# Redesigning a minibinder against a fungal PH domain-containing protein

A tryptophan, the bulkiest of the amino acids, sits in a helix at this target's binding site, which also takes in charged strand residues and several loops. The target is a PH domain-containing protein from Dikarya, and the starting design was a 65-residue minibinder that met it with two helices.

Target sequence: MSSIWTALIRTHHITSRKKVGKLRSAASNHDIYALLRSGGCPGIMYCEGSESGVKDWVADVQRLRYKDFQLVKKAAEKQSDDDDDDGNGGGHGHGRRKSEINNRDEGGRLEEVGSVKEFGACMAERGVTRWWRNGMGYVHDD

Starting binder: MSIIEEVKELYENFYSNSMKLAKKVKNKEFKEALYAFAYDMTLEYEDLMEFLKKLEKNGGEDEDN

Every structure and change in binding described here was computed, and none has been tested experimentally. A script made each candidate by introducing substitutions into the template, the best design so far.

## 1. M19E

Predicted binding was essentially unchanged by M19E, in the binder's first helix. Met19 had only grazed the target's Arg10. Glutamate formed a hydrogen bond to target His12 but also sat near the negative charge of target Asp68, so gain and cost may have canceled. The starting design remained the template.

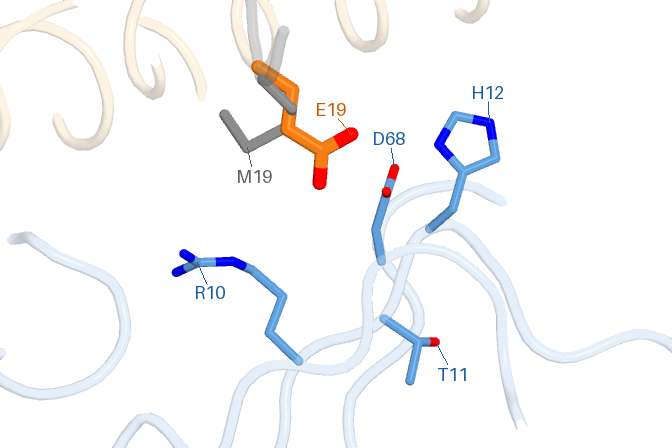
M19E, with the old side chain gray, the new one orange, and target Arg10, Thr11, His12 and Asp68 blue. These views use one predicted model apiece and draw its polar contacts as dashes; some don't hold up in repeat predictions, and the text doesn't count them.

## 2. D40N and E46D

Combining D40N and E46D in the second helix gave a poorer predicted binder. Asp40 had little contact, but Glu46 had formed a salt bridge with target Arg37 and hydrogen bonds to the target backbone at Val116 and Lys117. The shorter aspartate might not reach these partners, although the candidate could not be placed reliably enough to tell.

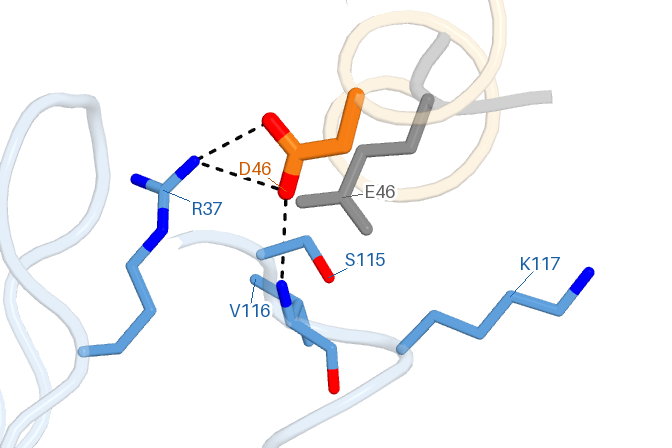
E46D beside target Arg37, Ser115, Val116 and Lys117.

## 3. Y11T and S16D

With Y11T and S16D in the first helix, predicted binding was reduced. Tyr11 had brushed target Cys41, and Ser16 had rested against target His12. The new complex was too uncertain to show which substitution mattered.

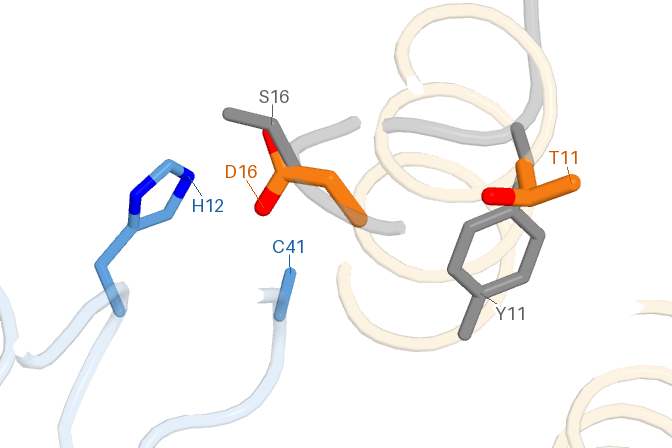
Y11T and S16D with target His12 and Cys41.

## 4. Y39E and E46D

The candidate carrying Y39E and E46D was a poorer predicted binder. It replaced a ring that had packed against target Tyr138 with a charge, while shortening the well-connected Glu46. Either could have hurt, and no trustworthy arrangement emerged.

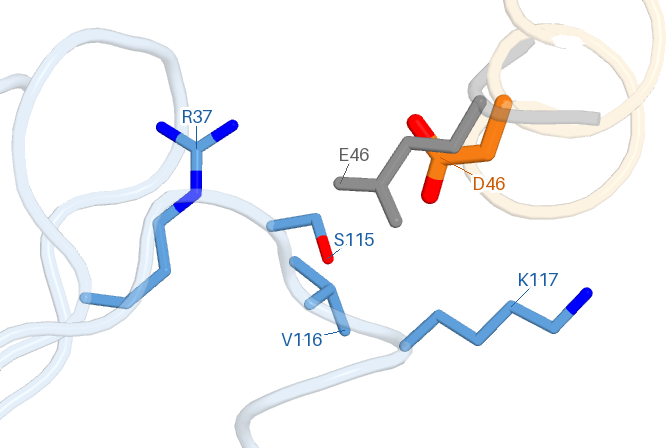
E46D, overlaid on the template's pose, with target Arg37, Ser115, Val116 and Lys117.

## 5. E32P and Y39E

Together, E32P and Y39E reduced predicted binding. Glu32 had only skimmed target Gly137 and Val139, but proline can distort a helix, and Tyr39's packing ring was again removed. Both explanations are tentative because the binder's position was unresolved.

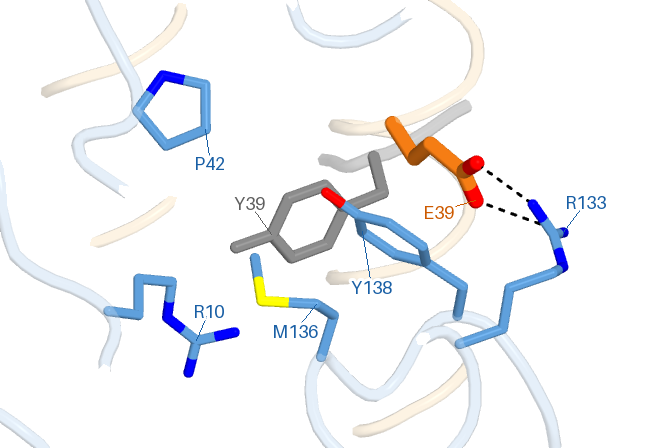
Y39E among target Arg10, Pro42, Arg133, Met136 and Tyr138.

## 6. Y39L

Y39L alone produced a better predicted binder. Where tyrosine had packed against just Tyr138 of the target, leucine also reached Val116, Trp132 and Met136. Its compact, branched side chain probably fitted this hydrophobic pocket better than a long ring with a polar tip.

Along the same helix, binder Asp40 gained a hydrogen bond to target Tyr138, and binder Glu32 settled against target Gly137 and Val139. This candidate became the template.

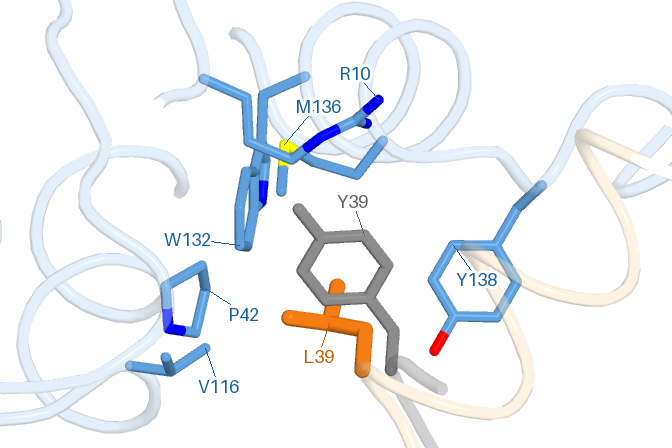
Y39L with target Val116, Trp132, Met136 and Tyr138.

## 7. L39Y and D40E

Predicted binding was greatly reduced by L39Y with D40E. The restored tyrosine touched target Val116 and Tyr138 and hydrogen-bonded to Arg133, but lost leucine's contacts with Trp132 and Met136. Binder Glu40 failed to keep aspartate's bond to Tyr138, and binder Glu32 and Ala36 lost packing on the same target loop. One new hydrogen bond apparently could not repay these losses.

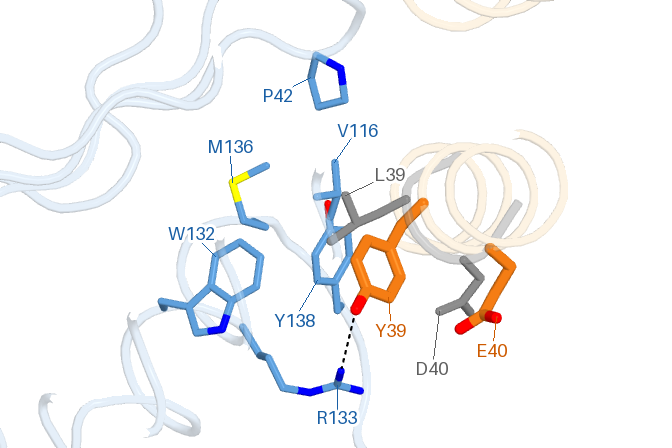
L39Y and D40E near target Val116, Trp132, Arg133, Met136 and Tyr138.

## 8. N17D and Y35F

Pairing N17D with Y35F improved predicted binding. Position 17, in the first helix, had no lasting target contact before or after. In the second helix, Phe35 kept the ring against target Arg10, a favorable pairing of an aromatic face with a positive group, but lost the hydrogen bond Tyr35 had made to target Gln70 in the template. These contacts do not explain the gain. Both substitutions were carried forward.

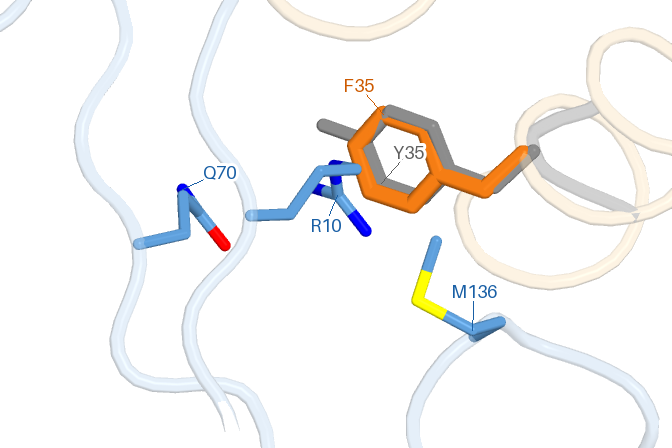
Y35F alongside target Arg10, Gln70 and Met136.

## 9. M19E and E32N

A better predicted binder resulted from M19E with E32N. Methionine had made only glancing contacts, whereas Glu19 hydrogen-bonded to target His12 and packed against Asp68 despite their like charges. Binder Asn32 kept contact with target Gly137 but lost Val139, and binder Tyr15 lost its contact with His12.

Since M19E alone had been neutral in the starting design, the gain may reflect E32N, the combination or the altered template. Both substitutions joined the template.

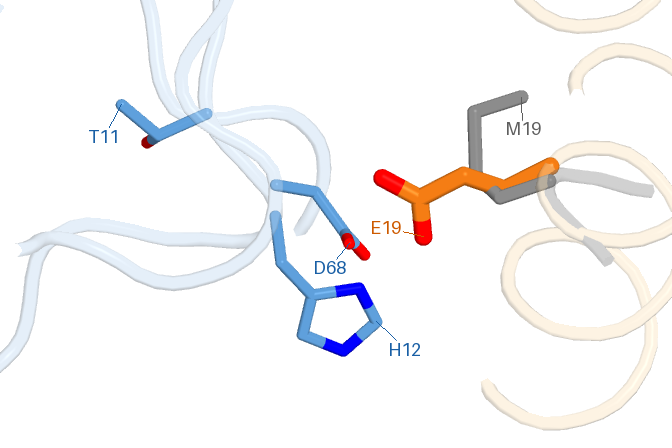
M19E next to target Thr11, His12 and Asp68.

## 10. Y15L

Y15L, in the first helix, made a much poorer predicted binder. Tyrosine had covered both Cys41 and Pro42 in a target loop, while leucine reached only Cys41. Aromatic rings stack well on proline, so losing that contact is a plausible cause. Binder Glu19 also traded its packing on target Asp68 for a salt bridge with Arg10, without rescuing the candidate.

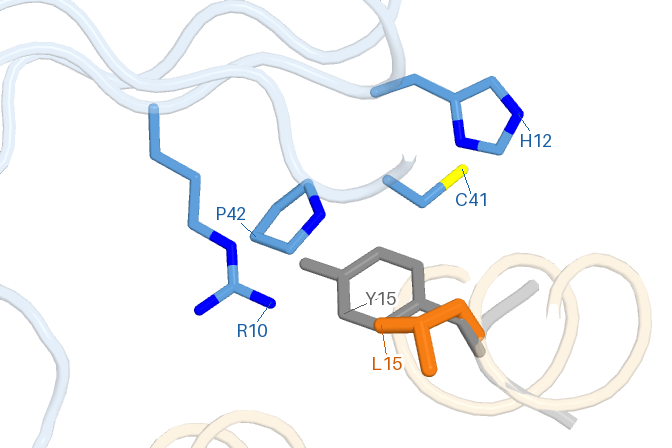
Y15L with target Arg10, His12, Cys41 and Pro42.

## 11. F51K

F51K left predicted binding about the same. Neither side chain at this second-helix position steadily touched the target. The salt bridge between binder Asp47 and target Lys117 disappeared, suggesting that it contributed little. The substitution was not kept.

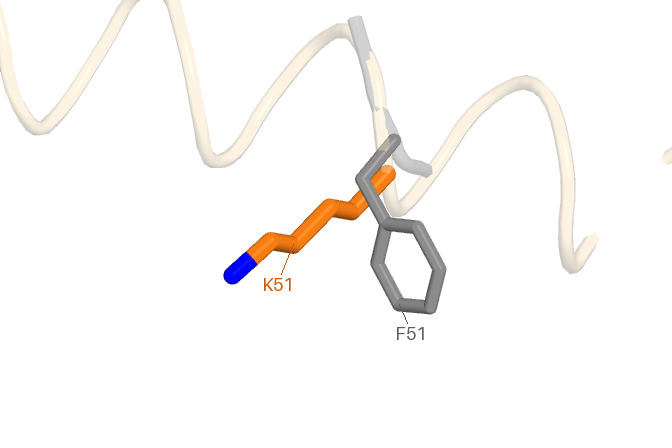
F51K, with no target residue close enough to draw.

## 12. Y15N and F35N

With Y15N and F35N, predicted binding was sharply reduced. Asn15 retained target Cys41 but lost Pro42, and Asn35 merely brushed target Arg10, Gln70 and Met136. Binder Glu19 also stopped packing against target Asp68. Small polar amides seemed unable to replace the broad rings, though the cost could not be divided between them.

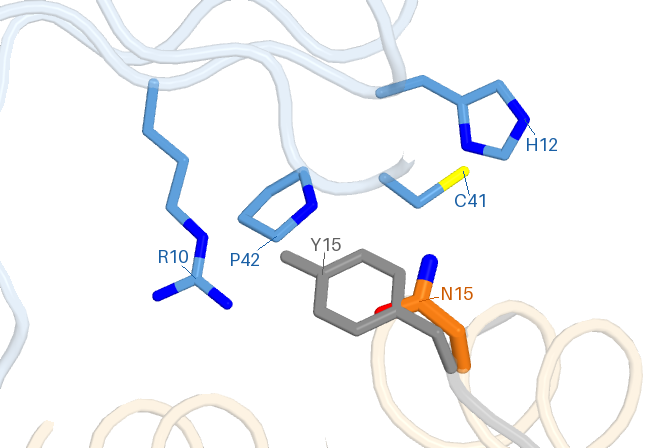
Y15N near target Arg10, His12, Cys41 and Pro42.

## 13. K54E

The charge reversal K54E made no appreciable difference to predicted binding. This position, late in the second helix, had no persistent target contact with either charge. The template kept its lysine.

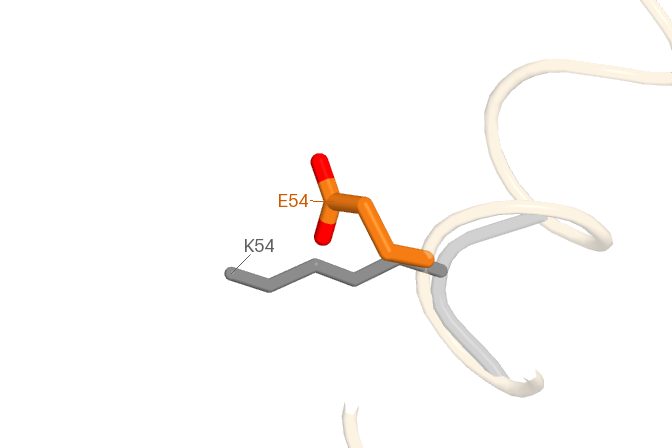
K54E, with no target residue within drawing range.

## 14. Y15G and K23E

Y15G and K23E yielded a far poorer predicted binder. Glycine removed the ring that had lain on target Cys41 and Pro42, and may have loosened the first helix. K23E put a negative charge where lysine had formed a salt bridge with target Asp68. Both are plausible costs, but the modeled complex was unreliable.

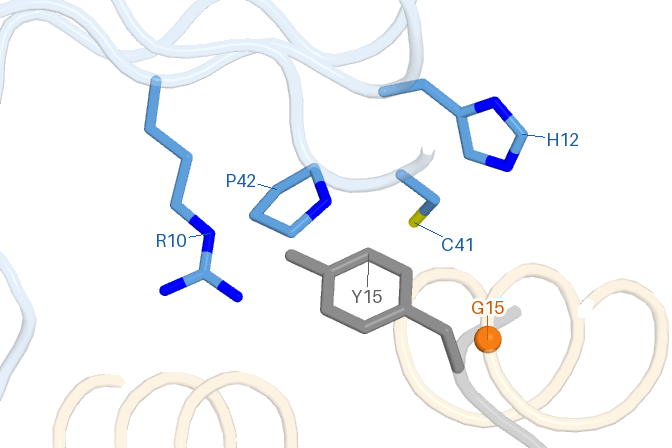
Y15G beside target Arg10, His12, Cys41 and Pro42.

## 15. L10M and L55M

Predicted binding held roughly steady with L10M and L55M, one in each helix. These conservative hydrophobic swaps involved no stable target contacts, old or new, and neither was retained.

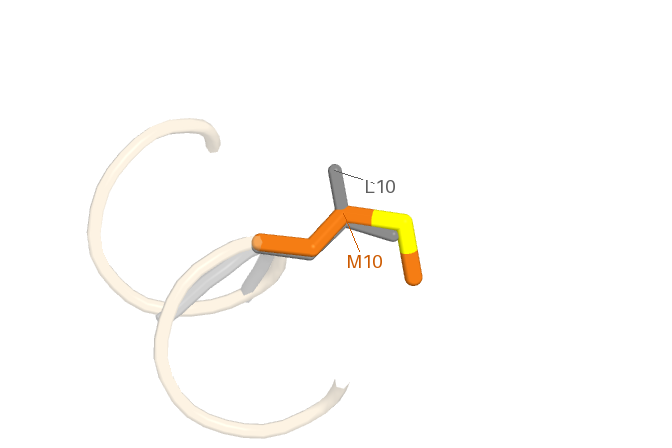
L10M, with no target residue near enough to show.

## 16. E19R and T42V

E19R with T42V strongly reduced predicted binding. Glu19 had hydrogen-bonded to target His12, and Thr42 had leaned on target Val116. Arginine might be repelled by the target's nearby Arg10, but without a dependable structure, valine could not be ruled out as the cause.

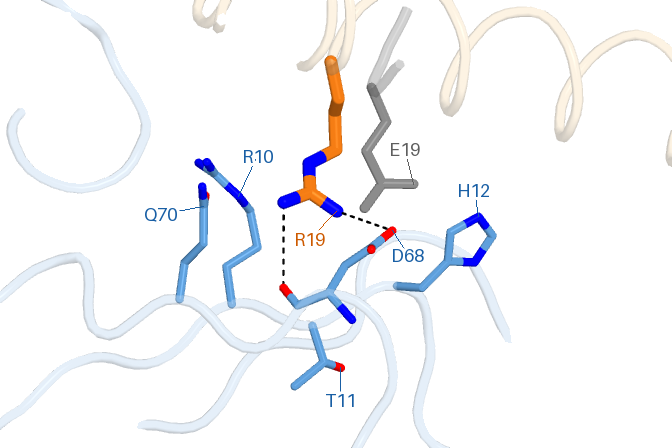
E19R among target Arg10, Thr11, His12, Asp68 and Gln70.

## 17. A36I and L39E

The combination of A36I and L39E was a much poorer predicted binder. Glu39 formed a salt bridge with target Arg133 and still touched Tyr138, but gave up Pro42, Val116, Trp132 and Met136. The larger Ile36 lost target Gly137 while gaining Val139 and His140. Among other shifts, binder Glu19 exchanged its bond to target His12 for one to Arg10. Vacating the hydrophobic pocket was probably costly, though A36I may have contributed.

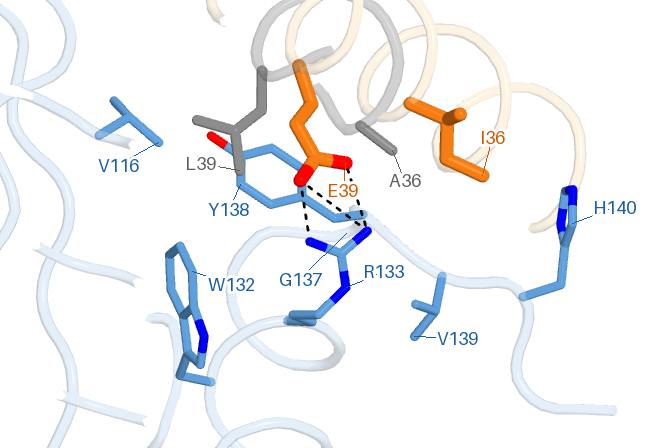
A36I and L39E with target Val116, Trp132, Arg133, Tyr138, Val139 and His140.

## The best design

Candidate 9 was the best overall and a far better predicted binder than the start. It carried N17D, M19E, E32N, Y35F and Y39L, and its interface was modeled with confidence.

Final binder: MSIIEEVKELYENFYSDSEKLAKKVKNKEFKNALFAFALDMTLEYEDLMEFLKKLEKNGGEDEDN

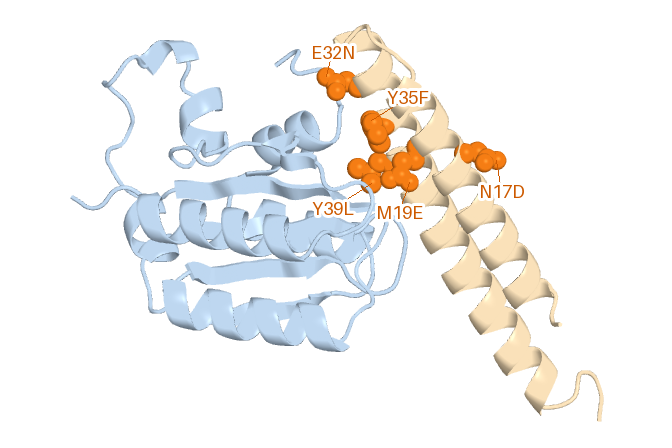
The final complex, with the target pale blue, the binder pale orange, and side chains that differ from the start as orange spheres.

## What this target wants from a binder

The predictions most clearly favor two binder features, each isolated by a single substitution. One is a compact hydrophobic leucine at position 39, against target Val116, Trp132, Met136 and Tyr138. The other is a tyrosine at 15, spanning target Cys41 and Pro42.

Paired substitutions give more tentative support to a ring at binder position 35 against target Arg10, and to several polar contacts. These join binder Glu46 to target Arg37 and the Val116–Lys117 backbone, binder Asp40 to target Tyr138, binder Lys23 to target Asp68, and binder Glu19 to target His12.

The predictions argue against removing the ring at 15 or placing tyrosine or glutamate at 39, even when that buys a new polar bond. Shortening Glu46, lengthening Asp40 and reversing the charge at 19 or 23 appeared only in poorer predicted binders, always with a second substitution. Away from the interface, binder positions 10, 51, 54 and 55 tolerated the changes tried but offered no clear predicted gain.